User: The target is a YafQ family toxin from a type II toxin-antitoxin system of Campylobacterales: MLKLKIENSFKRDVKIAYKQGLKQDEIEPIIHKLLSQELLEPKYKDHKLQGDLKDFRECHIKPDLLLIYQVKQDSLHLVRIGSHSHLFK

The starting binder is a nanobody: EVQLVESGGGLVQAGGSLRLSCAASGFTIDTDYMGWYRQAPGKQRVVVASIEGGIYRDYPDSVKGRFTISRDNAKNTVYLQMNSLKPEDTAVYYCAKGEDADSPIDHWGQGTQVTVSS

Folding the sequences together gives this model.
Amino acid sequence: MLKLKIENSFKRDVKIAYKQGLKQDEIEPIIHKLLSQELLEPKYKDHKLQGDLKDFRECHIKPDLLLIYQVKQDSLHLVRIGSHSHLFK
Amino acid sequence: EVQLVESGGGLVQAGGSLRLSCAASGFTIDTDYMGWYRQAPGKQRVVVASIEGGIYRDYPDSVKGRFTISRDNAKNTVYLQMNSLKPEDTAVYYCAKGEDADSPIDHWGQGTQVTVSS
């Protein structure tokens, strides 16, 4: 399994998401699959980002709750989490 | 000042269950590394459960499926549910806090004794 790395930007984002009702069981299974390098189910819409963000991937924890992450070497980096408008305005 | 206070230890028969609590003060547990460690007599202190970033839980194989770490952010408290206890689970259990899993532990609780009799 990959090593988990949680960036400070993610830590700030996820505190907001918890206050808005994110449950641990909504995100932890997705993180587990990513750590195991398993394909996410199609409903999570996992894909590479474009342009300046081409080294990052995005998936939908919930329809309007996005996870931005990156796999580098043997690590999974959690970078951002939030609504599309919050992350990309 | 950071403080971690464990409670819920005691004597239990093999096959039984206990729930440990770790009340935290001086910081918010939301996204820190929080862990439960145990130290049996004459042994090194070892991790038995962790939660990193408030989202990802991990356990060594010796307790996986029997132990569950959880948290209550409103009470600033971390829990360890221990089921199907065995005599080899007998130890002092410590709550621990760190910045992340790769950093040294910042703070330890005083520990709570768990004794599992056969």

Where do they meet?

Advisor: The site combines a helical face of the target with a strand carrying K3, L4, K5 and I6. In the binder's CDR2, I55 rests against target I6, F10 and Y18, while Y56 lies against target L4, I31, H32 and L35. Binder R57 forms a salt bridge with target E28, and CDR1 and CDR3 both meet target lysines. Numbering runs sequentially along each chain, without an antibody scheme. All structures and outcomes here are computed, not measured.

User: Call the best binder so far the template. Does the replacement Y33F do anything to its binding at all?

Advisor: Not really, it is predicted to be neutral. This CDR1 position makes no lasting contact with the target as tyrosine or phenylalanine, so removing the hydroxyl appears to cost nothing. The template keeps Y33.

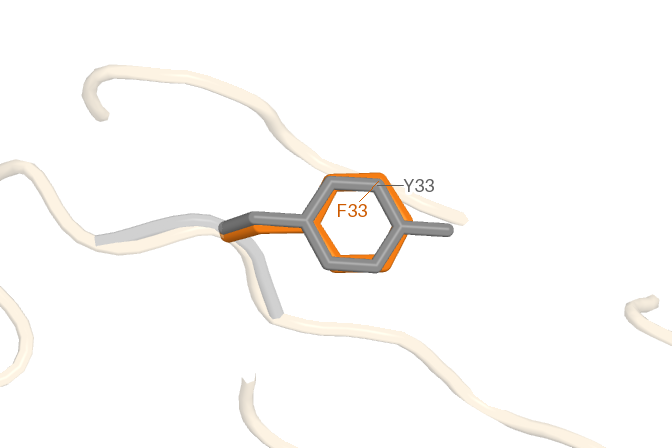
Y33F, with the old side chain gray and the new one orange; target residues, blue in close-ups, are too distant to appear here. These views use one predicted model apiece and draw its polar contacts as dashes; the discussion ignores those that don't recur across predictions.

User: Is the G54I variant worse at binding the target than the template?

Advisor: Yes, it is predicted to be far worse. The backbone of binder G54 hydrogen-bonds to target Y18, whereas the variant cannot be placed reliably on the target. A branched side chain probably crowds the site or resists a loop shape that glycine allows. G54 stays.

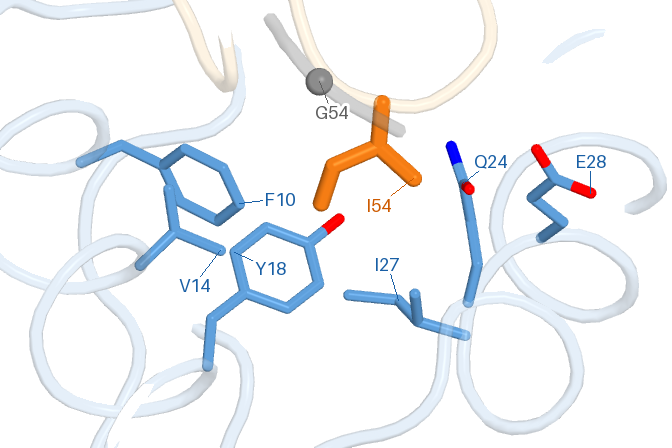
G54I among target F10, V14, Y18, Q24, I27 and E28.

User: Say whether D102Y raises binding.

Advisor: It does in the predictions, and this variant becomes the template. In CDR3, D102 forms salt bridges with target K3 and K5. Tyrosine instead lies against K3 and hydrogen-bonds to the backbone of target L4. Exposed salt bridges compete with water, so ring packing and a bond to the strand may be worth more here.

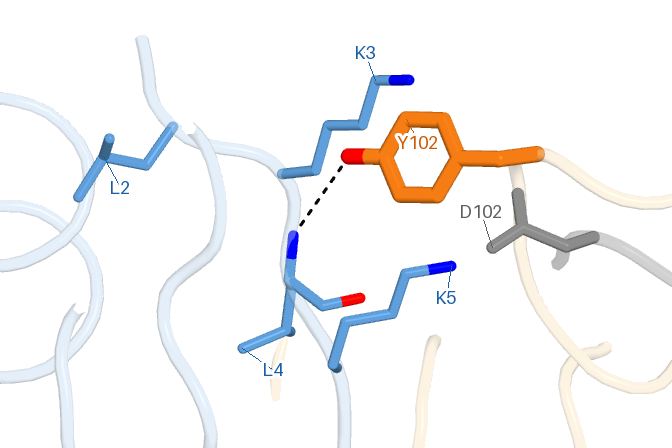
D102Y beside target L2, K3, L4 and K5.

User: Does I55V affect binding at all?

Advisor: Not really, modelled binding is about the same. Binder I55 touches target I6, F10 and Y18, with a backbone hydrogen bond to Q24. Valine keeps the F10 and Y18 contacts, loses the others and reaches target I31. A slightly smaller branched hydrophobic residue seems adequate, though the template retains I55.

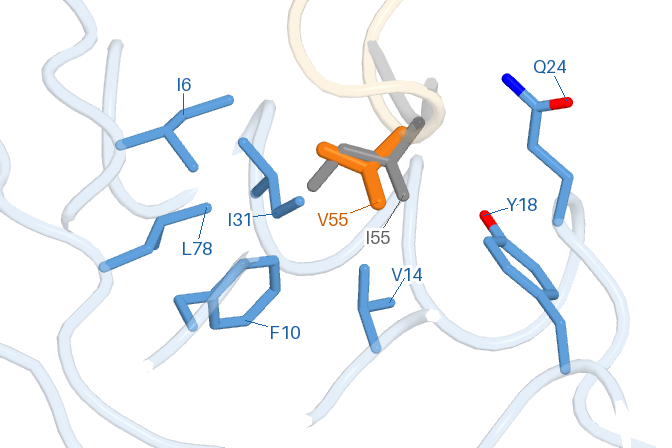
I55V with target I6, F10, V14, Y18, Q24, I31 and L78.

User: Is I55N a worse binder than the template?

Advisor: Yes, its predicted binding is far weaker. Where isoleucine sits against target I6, F10 and Y18, the asparagine variant has no dependable placement. The side chains are similar in size, so the likely problem is burying a polar amide against a hydrophobic surface. I55 stays.

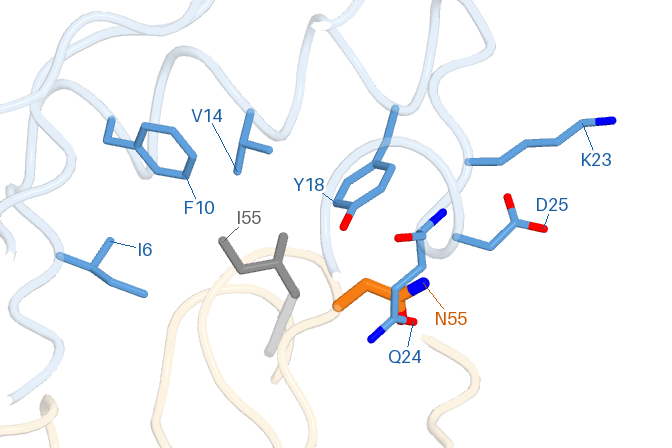
I55N laid onto the template's pose, near target I6, F10, V14, Y18 and Q24.

User: Say whether D30Q+I55D raises binding.

Advisor: It doesn't; computed binding falls sharply, and neither replacement is kept. In the template, D30 of CDR1 touches target K15 and forms a salt bridge with it, while I55 occupies the hydrophobic patch. The variant's position is uncertain. Burying a charge at 55 is a plausible cause, given I55N, but the effect of D30Q cannot be separated.

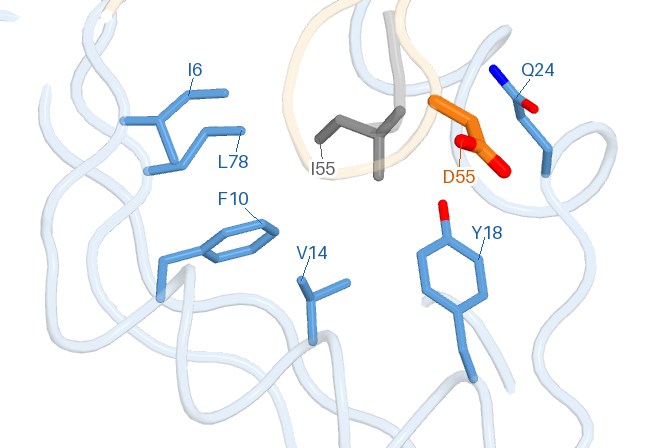
I55D overlaid on the template's pose, with target I6, F10, V14, Y18, Q24 and L78.

User: Does D30W+I55Y do anything to binding?

Advisor: Yes, it is predicted to weaken it greatly. No trustworthy arrangement emerges to replace the contacts of binder D30 with target K15 and binder I55 with the hydrophobic patch. Tryptophan removes a charge, and tyrosine may be too bulky where isoleucine and valine fit. Either could contribute, and the template is unchanged.

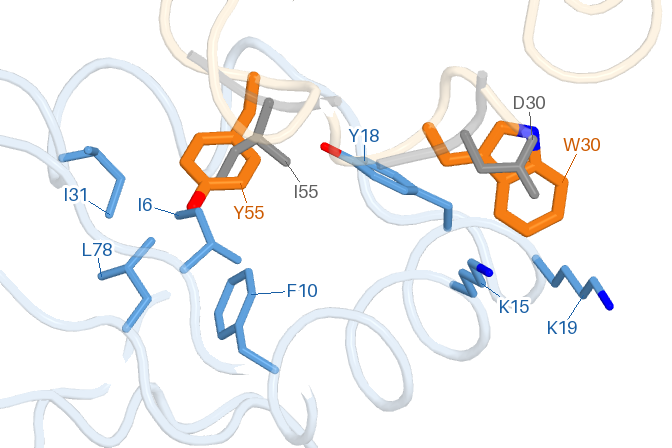
D30W+I55Y with target I6, F10, K15, Y18, K19, I31 and L78.

User: Is the D100G variant worse at binding than the template?

Advisor: Yes, it is modelled as worse. D100 in CDR3 only grazes target K5, and glycine makes no stable contact. Binder Y102 also loses its hydrogen bond to the target L4 backbone, suggesting that glycine loosens the loop that positions it. D100 stays.

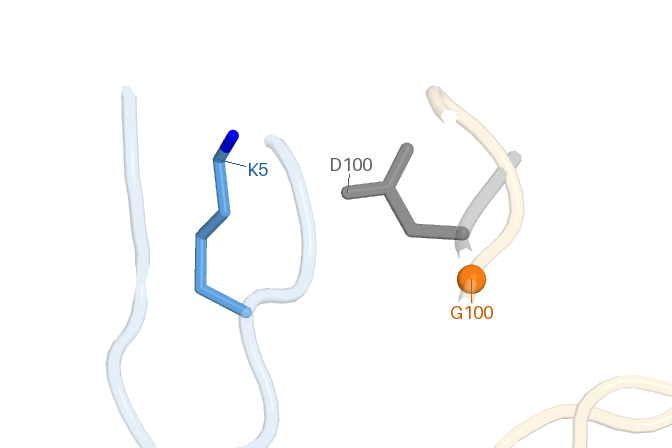
D100G beside target K5.

User: Say whether G53S improves binding.

Advisor: It does, by prediction, and S53 joins the template. Glycine at this CDR2 position just brushes target I6, while serine makes a backbone hydrogen bond to target Y18. Binder E52 gains contact with target I6, and binder I55 loses its backbone bond to target Q24. The benefit may come from how the whole loop settles.

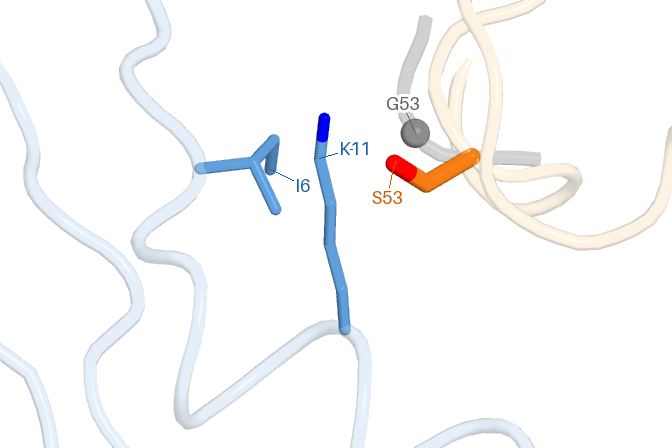
G53S near target I6 and K11.

User: Does M34I change binding at all?

Advisor: Not really, the computed effect is neutral. Neither methionine nor isoleucine at this CDR1 position engages the target consistently, so the hydrophobic exchange probably leaves the binding surface alone. M34 stays.

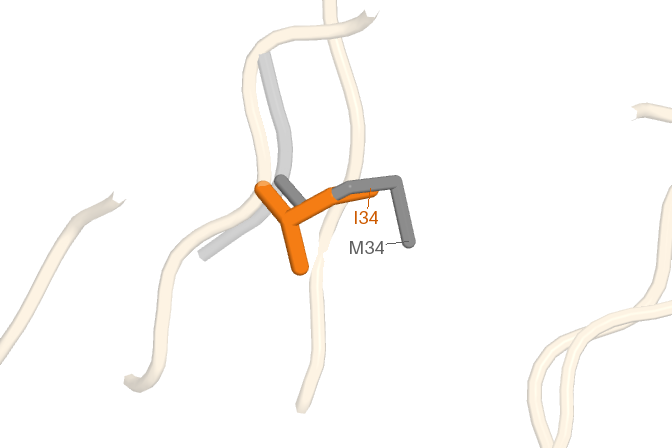
M34I, with no target residue near enough to draw.

User: On the current template, is Y33F worse at binding?

Advisor: No, it is predicted to be equivalent. Even with S53 and Y102 in the binder, neither ring finds a lasting partner on the target. Y33 stays.

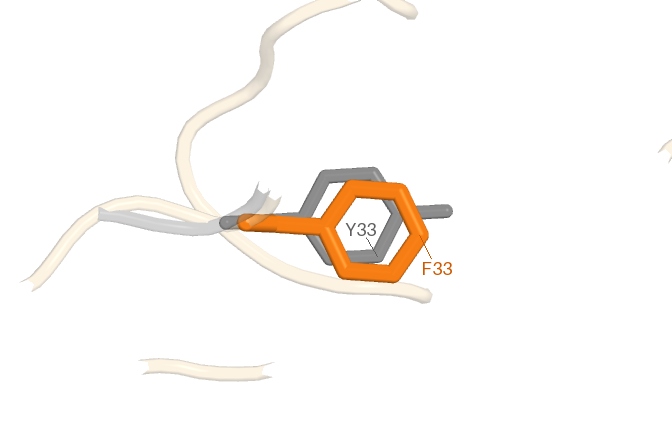
Y33F, with no target residue within drawing range.

User: Say whether T28D raises binding.

Advisor: It does in the model, and D28 is carried forward. T28 in CDR1 has no persistent target contact, while aspartate lightly touches target K15. Over in CDR3, D100 gains a salt bridge with target K5. Negative charge near a lysine-rich surface may help, although the faint local contact explains little by itself.

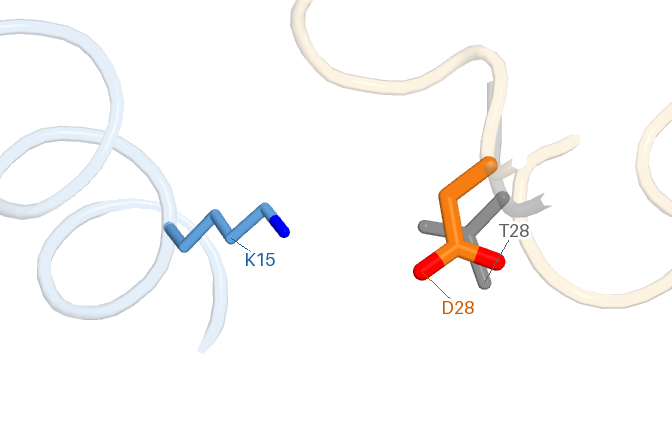
T28D near target K15.

User: Does T31D+R57T do anything to binding?

Advisor: Yes, it weakens predicted binding, so the template stands. In CDR1, T31 rests against target K11 and K15; aspartate makes a backbone hydrogen bond to K11 and a salt bridge with K15. In CDR2, threonine keeps the backbone bond from position 57 to target E28, but swaps arginine's salt bridge for a hydrogen bond and loses contact with target Q24.

Elsewhere, binder I55 gains contact with target V14 and a backbone bond to Q24. Binder D30 and E52 stop packing against target K15 and L4, respectively, and binder S53 loses its bond to target Y18. Losing the charge pair with E28 is a plausible cause, but neither replacement is isolated.

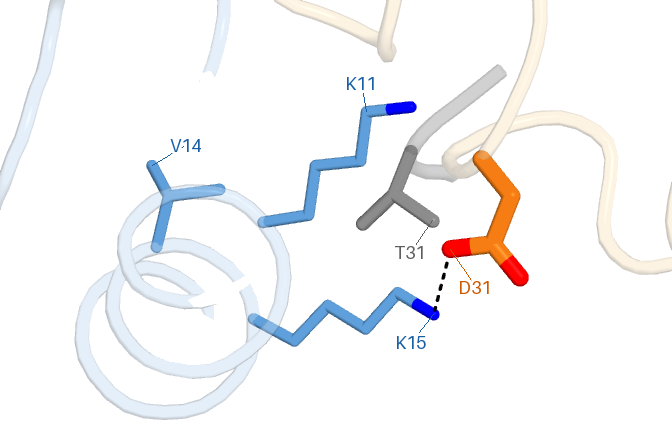
T31D with target K11, V14 and K15.

User: Is the T31D+E52F variant worse at binding than the template?

Advisor: No, it is predicted to be better, and both replacements enter the template. Binder D31 again trades threonine's packing for a backbone bond to target K11 and a salt bridge with K15. In CDR2, E52 lies against target L4 and I6, while phenylalanine touches L4 alone but may suit that nonpolar surface better.

Binder I55 gains target I6 and V14 and its backbone bond to Q24. Binder D30 and R57 lose their packing against target K15 and Q24, respectively, and binder S53 loses its bond to target Y18. Since T31D appears in both a losing and a winning pair, its partner matters, but its own contribution is unknown.

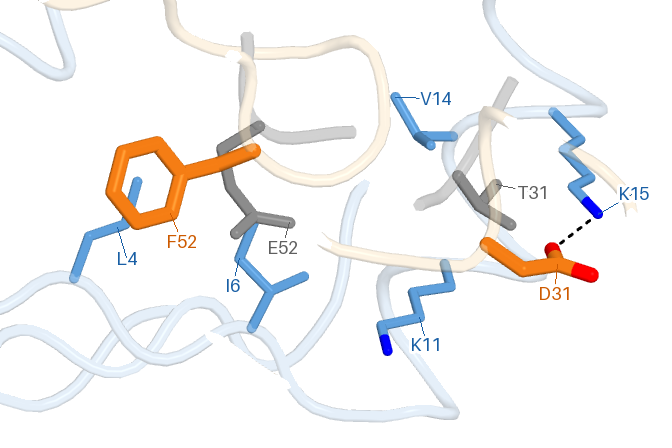
T31D+E52F with target L4, I6, K11, V14 and K15.

User: Say whether D30Y raises binding.

Advisor: It doesn't; it lowers expected binding. Binder D30 now only skims target K15, and tyrosine holds no contact. Binder I55 gains target Y18 but loses its backbone bond to Q24. The aspartate may supply useful attraction to the lysines even without close contact, and it stays.

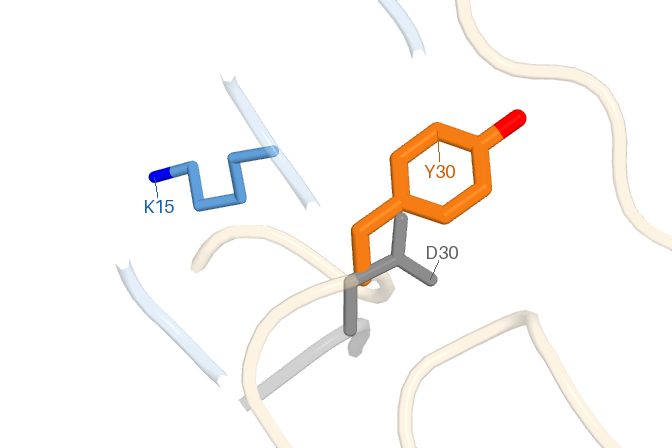
D30Y near target K15.

User: Does the reversion Y102D do anything to binding?

Advisor: Yes, it weakens it greatly in the predictions. Aspartate forms a salt bridge with target K5, but gives up tyrosine's packing against target K3 and L4 and its bond to the L4 backbone. Binder D100 also loses its bridge to K5, perhaps because the aspartates compete. This agrees with the earlier D102Y result, and Y102 stays.

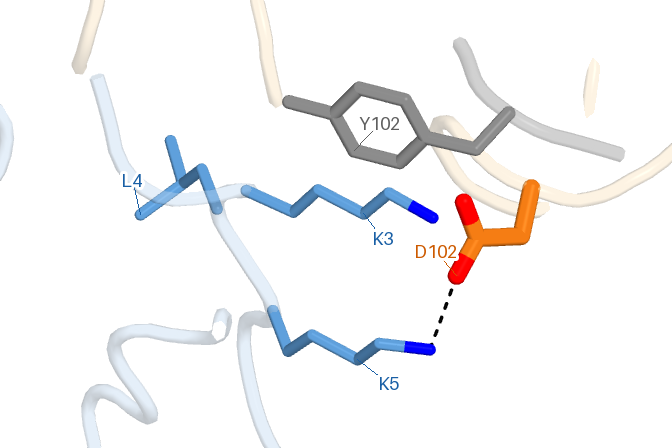
Y102D beside target K3, L4 and K5.

User: Is the S53G variant worse at binding than the template?

Advisor: Yes, it is computed to be worse, so S53 stays. Serine here only brushes target I6 and K11, and glycine still brushes I6. Those contacts hardly explain the difference; serine may instead restrain a loop that adjacent glycines leave too flexible.

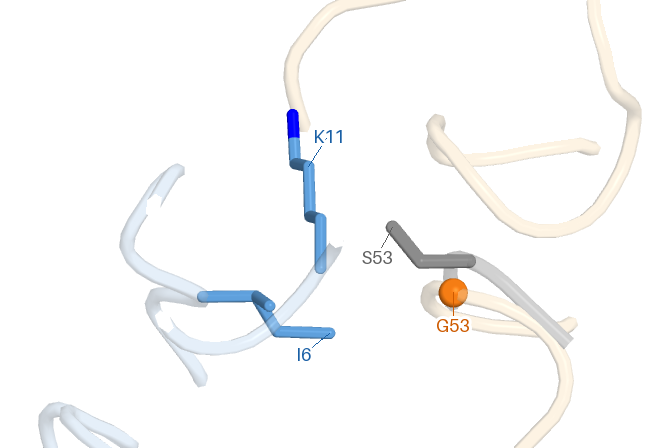
S53G near target I6 and K11.

User: Which design comes out best overall?

Advisor: The one carrying T28D+T31D+E52F+G53S+D102Y. It is predicted to bind far better than the starting nanobody, with a confidently modelled interface.

Its sequence is: EVQLVESGGGLVQAGGSLRLSCAASGFDIDDDYMGWYRQAPGKQRVVVASIFSGIYRDYPDSVKGRFTISRDNAKNTVYLQMNSLKPEDTAVYYCAKGEDAYSPIDHWGQGTQVTVSS

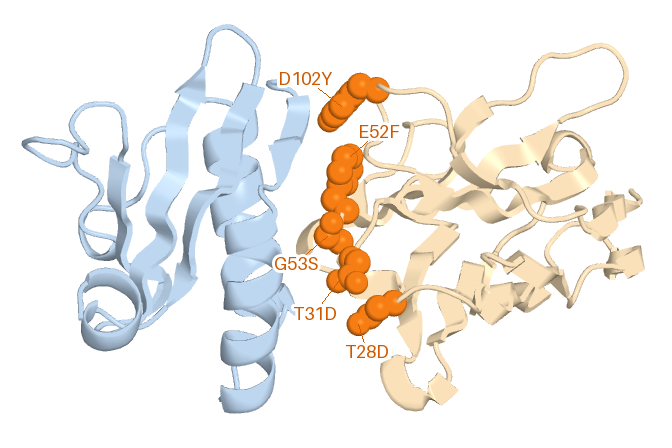
The whole final complex, with the target pale blue, the binder pale orange and the side chains that differ from the start as orange spheres.

User: What does this target want from a binder?

Advisor: The predictions favor a hydrophobic center in CDR2. Binder position 55 suits isoleucine or valine, with I55 meeting target I6, F10 and V14. Binder F52 covers target L4, and binder Y56, never varied, spans target L4, E28, I31, H32 and L35. Serine at 53 and glycine at 54 appear to support the loop. In CDR3, tyrosine is preferred to aspartate at 102, where it lies along the target strand and bonds to its backbone.

Around that center, the predictions favor complementary charges: binder D28 and D31 pair with target K15, binder D100 with target K5, and binder R57 with target E28. Support for D31, F52 and R57 comes only from paired replacements.

They argue against a bulky residue like isoleucine at 54 or a polar one at 55, and probably against a charge or large ring at 55 too. They also disfavor trading away the aspartates at 30 and 100, even where their contacts look slight.